# Reading a VHH interface on a Sphingomonas TonB C-terminal domain, replacement by replacement

The target is a TonB C-terminal domain-containing protein from Sphingomonas; TonB proteins are best known for passing energy from the inner membrane to transporters in the outer membrane of Gram-negative bacteria. The sequence used here may be one domain of it.

Target sequence: MSLLLALTVQAAVAPQTVTPPPAAPAPSDPPREWSTLPAIPLPPASDDMVRFVRDEVNAGRCVRHQTTQSGQVTVVAPLALRFNAEHGVETIVPVAIGCPTVEQFSAGAAQRMVRRLPYRATLTGDRWYRTVITYTWPG

The site lies mostly on helices. One stretch offers Asp48, Met49, Phe52 and Glu56; another runs from Pro100 and Thr101 through Gln104, Phe105, Gly108, Ala109 and Arg112 to Met113 and Arg116. Ser46 and Arg61 join from loops. It is therefore a greasy surface with acidic and basic groups around it.

The binder is a nanobody (VHH), a single antibody domain that makes most of its contacts through three loops, CDR1 to CDR3.

Starting binder: QVQLVESGGGLVQAGGSLRLSCAASGIIVGSSVMAWYRQDPGKQRALVARIFNDGMTVYDDSVKGRFTISRDNAKNTVHLQMNSLKPEDTAVYYCNAFSYETLKGYWGQGTQVTVSS

A model of the two together, with the target as the first chain:
């Protein structure tokens, strides 16, 4: 008397490789505290960029500058930028330094400078970065 | 090749008006910081008016309320409307551009404005 056990072959469930969800979009505004933002180093400002900023300082439209011991004049223009690896530079926010023309100018220039960076491929996801353009000329 | 060509200068009596125009080629006015400068004999060029690509404007204090900078992105031009002209407004006026595309500055050849008493 043979009991026929029907062997059901259970197909082994292969672990599904779940595609991780896309990275969440960065906030539309930069964080209030910038010290934790990853930094993007920029190349030196071009001669024509430095001339623009120097002319703003000499005309009294930008009083936020420092003079070094060697007599060089320096303006520091910090920026936050939101970069998306698929779209590039999404937003640039200059720090208010009391120099509205230099702030606006620096934001426009930084967008072009970031597009030309040789290591822009290291910028991943959708996140805020901090960067700076420093303008220096003999006083 | 970048070219900035000024027009609209000339001789005008005090209290009159002129409209300067700057036609740009080889750059995009909408992607540039556009400006008018003036030069007096023996002096460096001085800013008269500037317009940024987002529309922010800057004026020298001596021209505020009398001069208006504007641009036409479709025609790739920038203008300076000069009202209530004074003899001290007499100078050579230059169109200037800083292009965000090239990160370079450019100058026109200038146009003479002469305001007689």
């Amino acid at each position: 008397m043979s009991l026929l056990l029907a062997l059901t072959v259970q197909a082994a469930v292969a672990p599904q490789t779940v595609t991780p969800p896309p990275a969440a979009p960065a906030p539309s505004d930069p964080p209030r505290e910038w010290s934790t933002l990853p930094a993007i180093p920029l190349p030196p400002a071009s001669d024509d960029m430095v001339r623009f900023v120097r002319d703003e300082v000499n005309a009294g439209r930008c009083v936020r500058h420092q003079t070094t011991q060697s007599g060089q004049v320096t303006v520091v223009a910090p920026l936050a930028l939101r970069f998306n690896a698929e779209h590039g530079v999404e937003t640039i926010v200059p720090v208010a330094i009391g120099c509205p023309t230099v702030e606006q100018f620096s934001a426009g220039a930084a967008q072009r400078m970031v597009r030309r960076l040789p290591y822009r491929a290291t910028l991943t996801g959708d996140r805020w970065y901090r960067t700076v353009i420093t303008y220096t000329w003999p006083g | 090749q970048v070219q900035l060509v000024e027009s609209g200068g000339g001789l005008v009596q005090a209290g009159g008006s002129l409209r300067l125009s700057c036609a740009a080629s080889g750059i995009i006015v909408g992607s540039s910081v556009m400006a008018w400068y003036r030069q007096d004999p023996g002096k460096q060029r001085a800013l008269v008016a500037r317009i940024f690509n987002d529309g922010m404007t800057v004026y020298d204090d001596s021209v505020k309320g009398r001069f208006t900078i504007s641009r036409d992105n479709a025609k790739n031009t920038v203008h300076l409307q000069m009202n209530s002209l004074k003899p001290e407004d007499t100078a050579v006026y230059y169109c200037n551009a800083f292009s965000y595309e090239t990160l370079k500055g450019y100058w026109g050849q200038g146009t003479q404005v002469t305001v007689s008493s």

Numbering runs straight along each chain as shown, not by an antibody scheme. The structures are models, and every effect on binding described below was computed from the interface, not measured at the bench. In each round, replacements were made on the best design so far, called the parent.

## Round 1: p.Thr57Ile

p.Thr57Ile replaced a residue in CDR2, and predicted affinity fell sharply, so the parent was kept. Thr57 had no steady contact with the target, and with Ile57 the model no longer gave a dependable placement. The replacement traded a small polar side chain for a greasy one, but the contacts do not explain why that should cost so much.

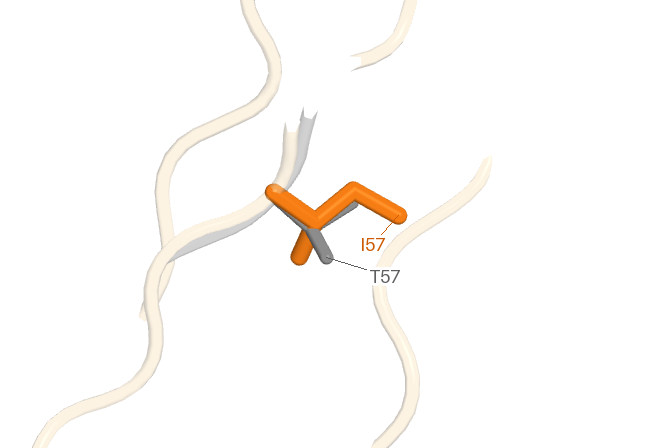
Close-up of p.Thr57Ile laid onto the parent's pose, with the old side chain gray and the new one orange; no target residue, which would be blue, is close enough to be drawn. These views use one predicted model apiece and draw its polar contacts as dashes; a bond that most other predictions lack is treated as absent in the text.

## Round 2: p.Lys104Ile

p.Lys104Ile, in CDR3, was predicted to weaken binding, and it was not carried forward. Lys104 had only a marginal contact with the target's Asp48, and Ile104 had much the same. What changed was the charge: lysine is positive and Asp48 negative, so losing a mild attraction may account for the drop.

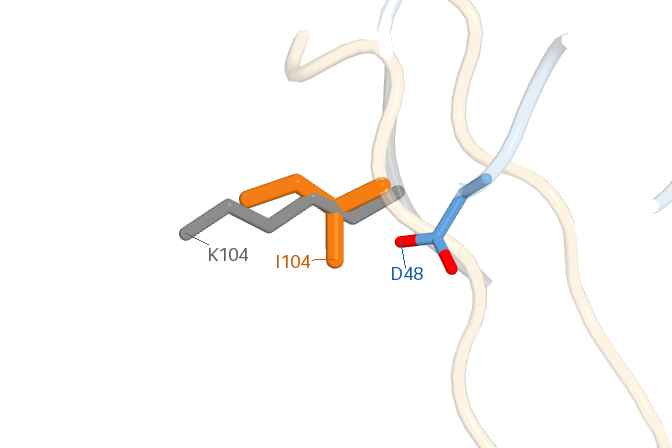
Close-up of p.Lys104Ile beside the target's Asp48.

## Round 3: p.Tyr100Ser

p.Tyr100Ser, also in CDR3, was expected to hurt binding badly, and the parent stood. Tyr100 had lain against the target's Gly108 and Ala109, where the helix has almost no side chains of its own. The serine variant had no reliable pose. Serine is far smaller and has no ring, so it probably could not cover that surface.

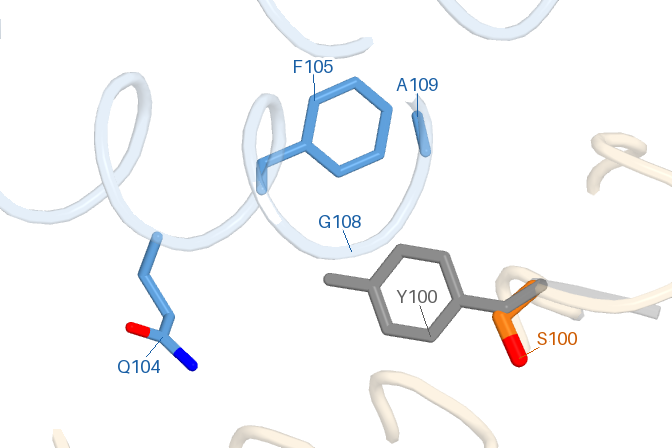
Close-up of p.Tyr100Ser laid onto the parent's pose, with the target's Gln104, Phe105, Gly108 and Ala109.

## Round 4: p.Arg50Val

With p.Arg50Val in CDR2, the predicted effect was strongly negative, and the replacement was dropped. Arg50 had rested on the target's Phe52 and formed a salt bridge with Glu56, despite sitting near the like-charged Arg61. Valine cannot pair with Glu56, which is the likeliest reason for the loss; the model found no trustworthy position for the variant.

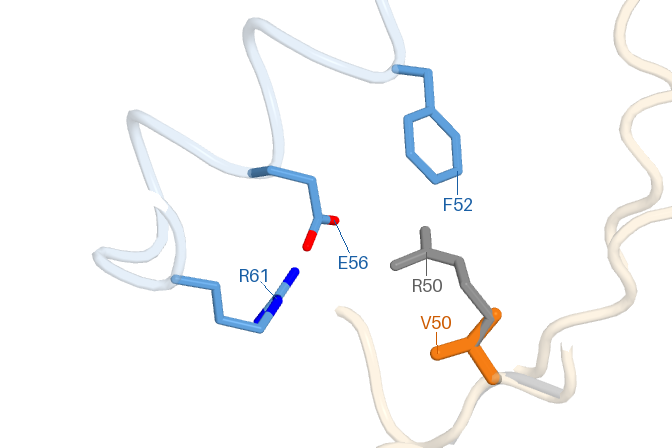
Close-up of p.Arg50Val laid onto the parent's pose, with the target's Phe52, Glu56 and Arg61.

## Round 5: p.Met56Tyr

p.Met56Tyr, in CDR2, was predicted to destabilize the complex severely, so Met56 stayed. In the parent, this methionine touched the target's Thr101 and Gln104. Tyr56 left the binder without a well-defined pose. Tyrosine is bulkier and carries a hydroxyl, and either feature may have suited the spot less well than a slim, nonpolar chain.

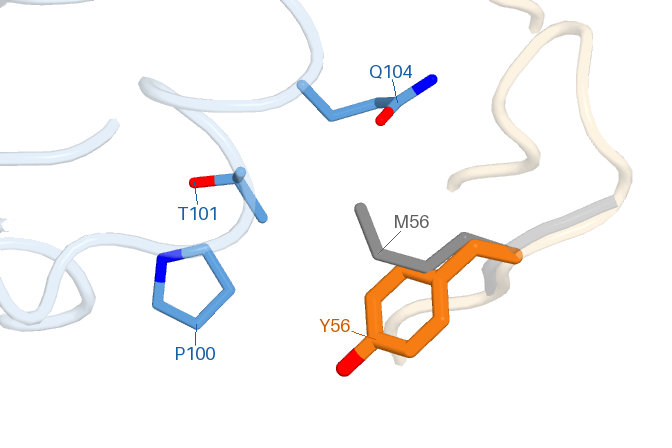
Close-up of p.Met56Tyr laid onto the parent's pose, with the target's Pro100, Thr101 and Gln104.

## Round 6: p.Phe52Met

Predicted binding was weaker with p.Phe52Met, a CDR2 replacement, and the parent did not change. The binder's Phe52 had covered the target's Phe52, Thr101, Gln104 and Phe105; Met52 kept all of these but Thr101. Elsewhere, Tyr37 gained a hydrogen bond to the target's Asp55, and Val58 took over the contact with Arg61 that Leu47 gave up. Those gains evidently did not compensate, perhaps because methionine lacks the aromatic ring that had faced two target phenylalanines.

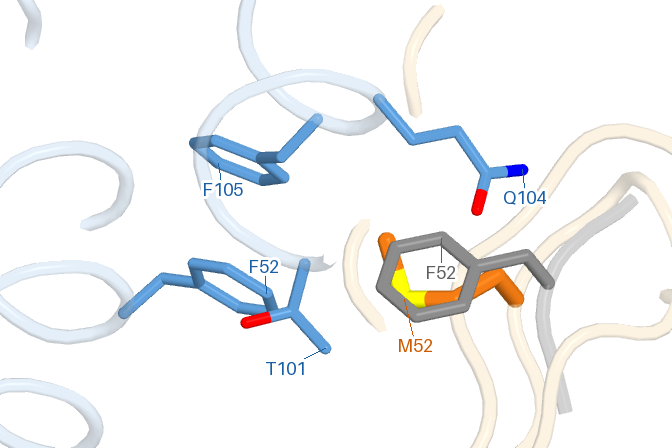
Close-up of p.Phe52Met with the target's Phe52, Thr101, Gln104 and Phe105.

## Round 7: p.Phe52Lys

p.Phe52Lys brought a large predicted loss of affinity, and Phe52 was retained. The same four target residues were at stake, but this time no dependable placement came out of the model. A charged lysine is a poor match for a surface containing the target's Phe52 and Phe105, which plausibly explains the result.

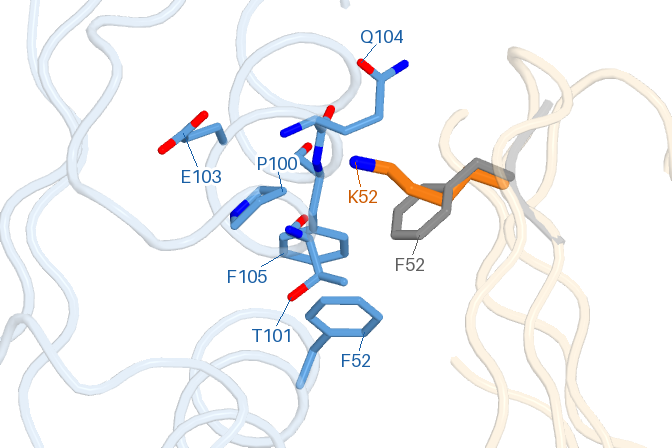
Close-up of p.Phe52Lys laid onto the parent's pose, with the target's Phe52, Pro100, Thr101, Glu103, Gln104 and Phe105.

## Round 8: p.Arg50Ser

p.Arg50Ser was predicted to be heavily damaging, and the parent kept its arginine. Serine is polar where valine was not, yet it too is uncharged and cannot form the salt bridge with the target's Glu56. The variant again lacked a settled pose. This fits the idea that position 50 needs a positive charge, not merely polarity.

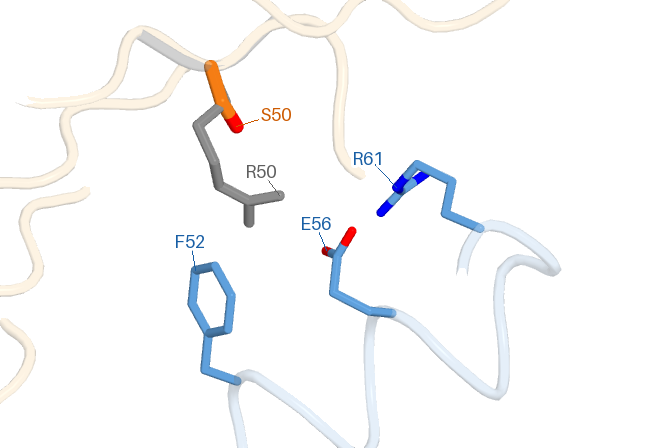
Close-up of p.Arg50Ser laid onto the parent's pose, with the target's Phe52, Glu56 and Arg61.

## Round 9: p.Met56Ser + p.Tyr100Lys

p.Met56Ser + p.Tyr100Lys together were expected to hurt binding greatly, and neither was kept. Met56 had touched the target's Thr101 and Gln104, and Tyr100 its Gly108 and Ala109; neither new side chain was placed with confidence. The pair removed a nonpolar chain and an aromatic ring at once, a likely cause, though the round cannot divide the blame between them.

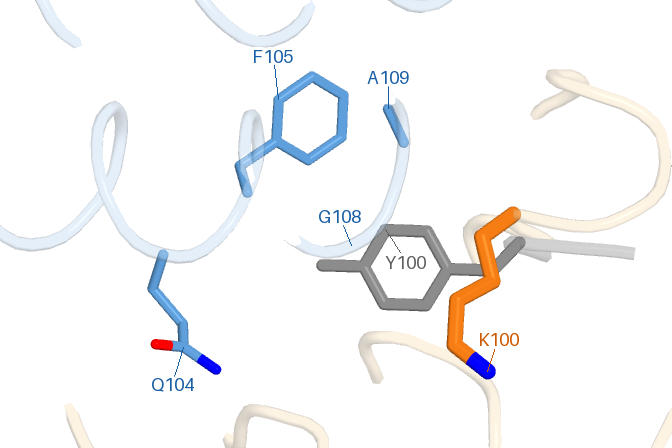
Close-up of p.Tyr100Lys, one of the two replacements, laid onto the parent's pose with the target's Gln104, Phe105, Gly108 and Ala109.

## Round 10: p.Phe98Tyr

p.Phe98Tyr, in CDR3, caused a large fall in predicted affinity and was left out of the parent. Phe98 had nestled against the target's Asp48, Met49 and Phe105. Tyr98 kept Asp48 and Phe105 but lost Met49, while Leu103's backbone hydrogen bond to Ser46 disappeared. The two side chains differ only by a hydroxyl, so the added polarity may be what this greasy spot tolerated poorly.

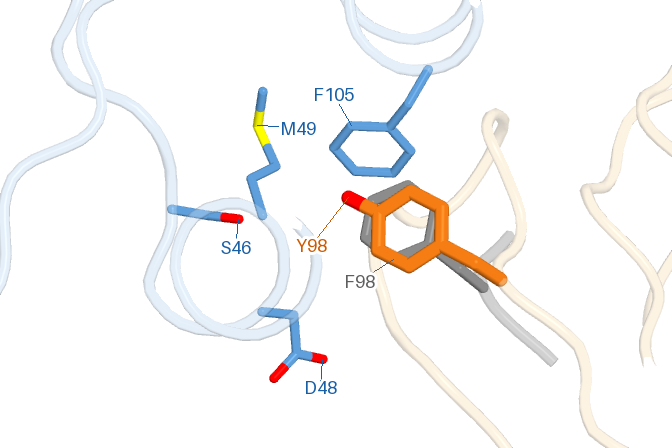
Close-up of p.Phe98Tyr with the target's Ser46, Asp48, Met49 and Phe105.

## Round 11: p.Phe98Leu

For p.Phe98Leu, the predicted effect was again strongly negative, and Phe98 remained. Leu98 touched the target's Asp48, Phe52 and Phe105 but not Met49. Leu103 picked up Met113, while the binder's Phe52 lost its contact with Phe105. Leucine is nonpolar but has no ring, so greasiness alone was apparently not enough here.

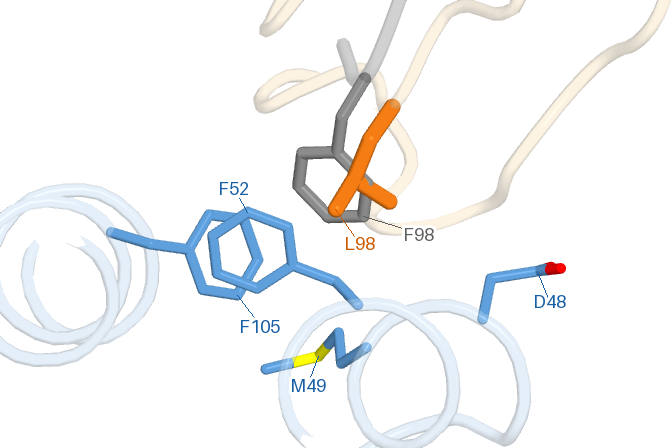
Close-up of p.Phe98Leu with the target's Asp48, Met49, Phe52 and Phe105.

## Round 12: p.Met56Thr + p.Phe98Tyr

p.Met56Thr + p.Phe98Tyr were predicted to weaken binding substantially, so the parent went on unchanged. Thr56 held on to the target's Gln104 but lost Thr101. Tyr98 this time kept all three of Phe98's partners, Asp48, Met49 and Phe105. Since p.Phe98Tyr had been costly alone, it probably contributed here; the share due to Thr56, shorter and more polar than methionine, cannot be separated.

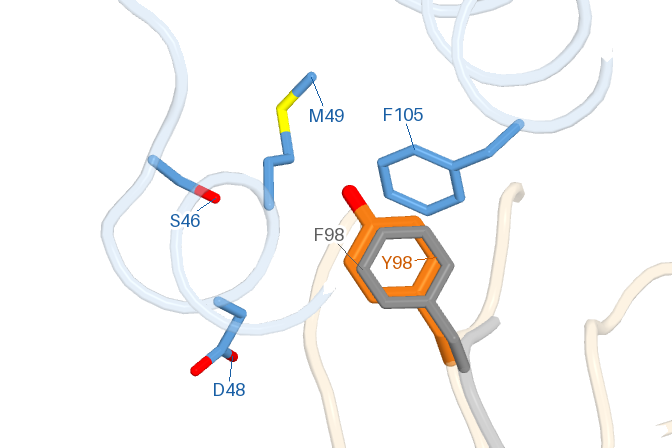
Close-up of p.Phe98Tyr, one of the two replacements, with the target's Ser46, Asp48, Met49 and Phe105.

## Round 13: p.Phe98Ile + p.Lys104His

p.Phe98Ile + p.Lys104His came out as strongly destabilizing in the prediction, and both were discarded. Phe98's contacts with the target's Asp48, Met49 and Phe105 and the slight touch of Lys104 on Asp48 gave way to an uncertain pose. Isoleucine, like leucine, lacks the aromatic ring, which may be part of the problem. The effect of histidine was not isolated.

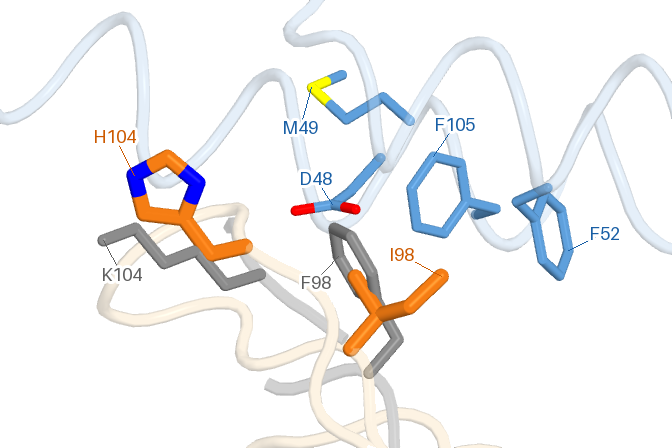
Close-up of p.Phe98Ile and p.Lys104His with the target's Asp48, Met49, Phe52 and Phe105.

## Round 14: p.Thr57Ile + p.Leu103Phe

p.Thr57Ile + p.Leu103Phe produced a steep predicted drop in affinity, and the parent kept Thr57 and Leu103. Leu103 had covered the target's Met49, Ala109 and Arg112, with a backbone hydrogen bond to Ser46; in the variant, neither new residue had a reliable position. p.Thr57Ile had already been very costly by itself, so this result says little about phenylalanine at 103.

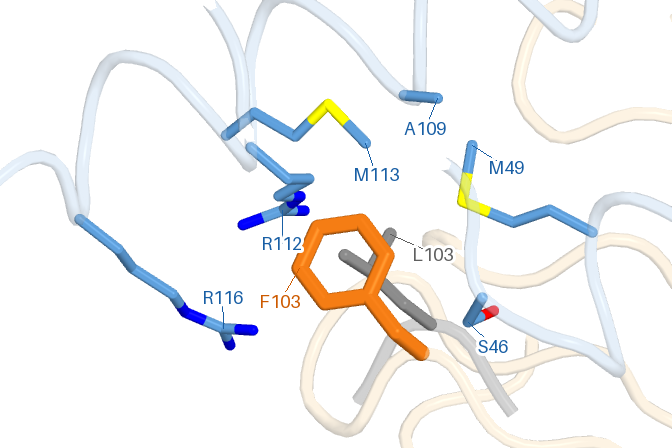
Close-up of p.Leu103Phe, one of the two replacements, with the target's Ser46, Met49, Ala109, Arg112, Met113 and Arg116.

## Round 15: p.Ser32Asp

p.Ser32Asp, in CDR1, was predicted to strengthen binding, and the design carrying Asp32 became the new parent. Neither Ser32 nor Asp32 had a steady contact with the target. The one listed gain was elsewhere: Glu101 now also lay against the target's Arg112. That does not show how a replacement at 32 helped, so the cause remains open.

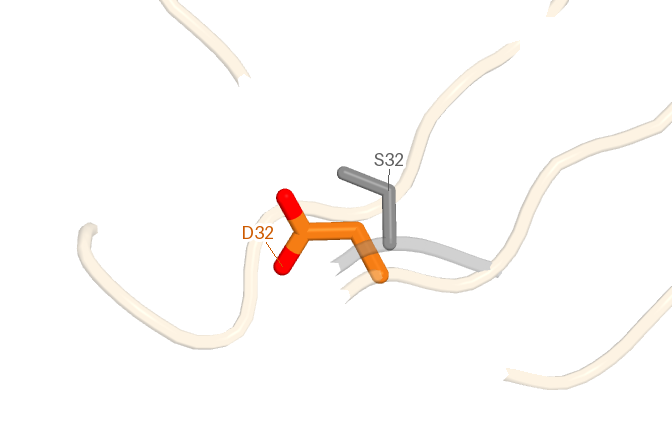
Close-up of p.Ser32Asp, with no target residue close enough to be drawn.

## Round 16: p.Glu101Asp + p.Leu103Phe

p.Glu101Asp + p.Leu103Phe, both in CDR3, raised predicted affinity clearly, and both joined Asp32 in the parent. Glu101 had formed salt bridges with the target's Arg112 and Arg116; Asp101 kept the one to Arg112 and made a backbone hydrogen bond to Arg116. Phe103 retained Leu103's contacts, including the backbone hydrogen bond to Ser46, and added Met113. Tyr100 gained a side-chain hydrogen bond to Phe105's backbone and a contact with Arg112, and Met56 touched Thr101. The larger greasy surface of phenylalanine may have helped, but the two replacements were not tested apart.

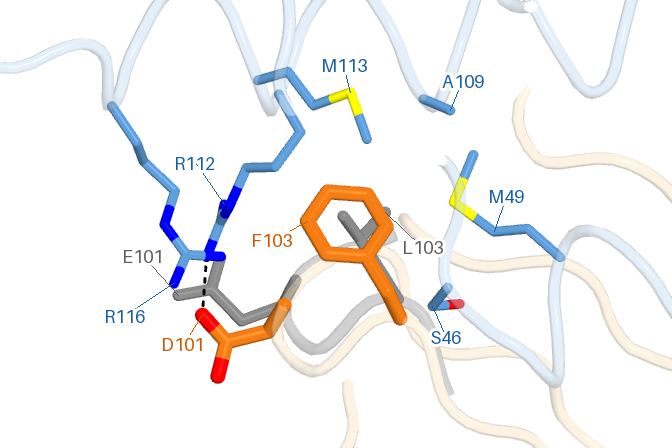
Close-up of p.Leu103Phe and p.Glu101Asp with the target's Ser46, Met49, Ala109, Arg112, Met113 and Arg116.

## Round 17: p.Asp54Tyr

p.Asp54Tyr, in CDR2, left predicted affinity essentially unchanged, and the parent kept Asp54. Asp54 had contacted and hydrogen-bonded to the target's Gln104. Tyr54 turned to Ala107 and Gly108 instead, with a hydrogen bond to Gln111, and Tyr100 gained a backbone hydrogen bond to Arg112. One set of contacts seems to have stood in for the other.

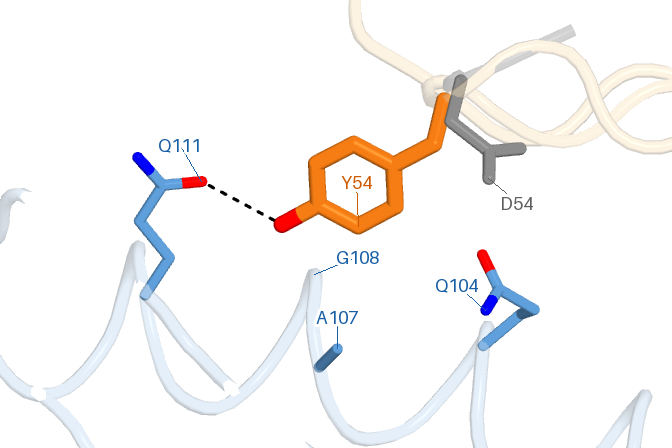
Close-up of p.Asp54Tyr with the target's Gln104, Ala107, Gly108 and Gln111.

## The best design

The best design overall carried p.Ser32Asp + p.Glu101Asp + p.Leu103Phe, and its predicted binding was far stronger than that of the starting binder.

Best binder: QVQLVESGGGLVQAGGSLRLSCAASGIIVGSDVMAWYRQDPGKQRALVARIFNDGMTVYDDSVKGRFTISRDNAKNTVHLQMNSLKPEDTAVYYCNAFSYDTFKGYWGQGTQVTVSS

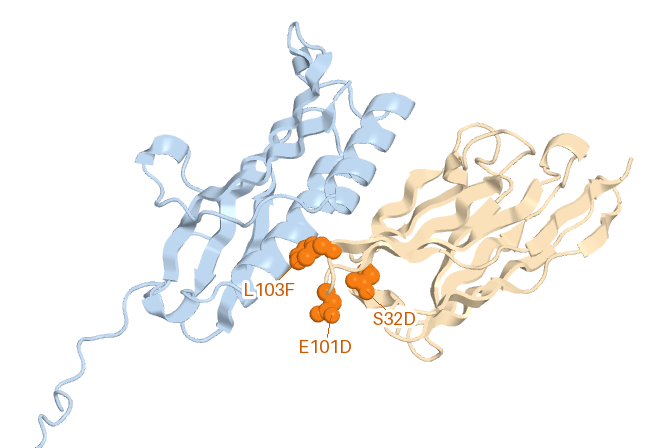
The whole final complex, with the target pale blue, the binder pale orange, and the side chains that differ from the start shown as orange spheres.

## What this target wants from a binder

The predictions favor an aromatic, greasy core with well-placed charges around it. At position 98, phenylalanine looks hard to replace: tyrosine and leucine each cost a lot alone. Position 52 also favors phenylalanine, with methionine a lesser loss than lysine. Tyrosine suits position 100, beside the target's Gly108 and Ala109; serine there was very costly.

Arginine at 50 should stay, since neither valine nor serine can answer the target's Glu56. An acidic residue at 101 suits Arg112, and aspartate there with phenylalanine at 103 is the favored pair, though their separate shares are unknown. Methionine is the safest choice at 56: tyrosine failed alone, while serine and threonine were tried only in company. Lysine at 104 is mildly preferred over isoleucine. Position 54 looks tolerant, accepting aspartate or tyrosine.

Two positions matter without touching the target: aspartate at 32 is favored and isoleucine at 57 is best avoided, for reasons the contacts do not reveal. Above all, the predictions advise against putting polar or charged groups into the greasy core, or removing the charge that faces Glu56.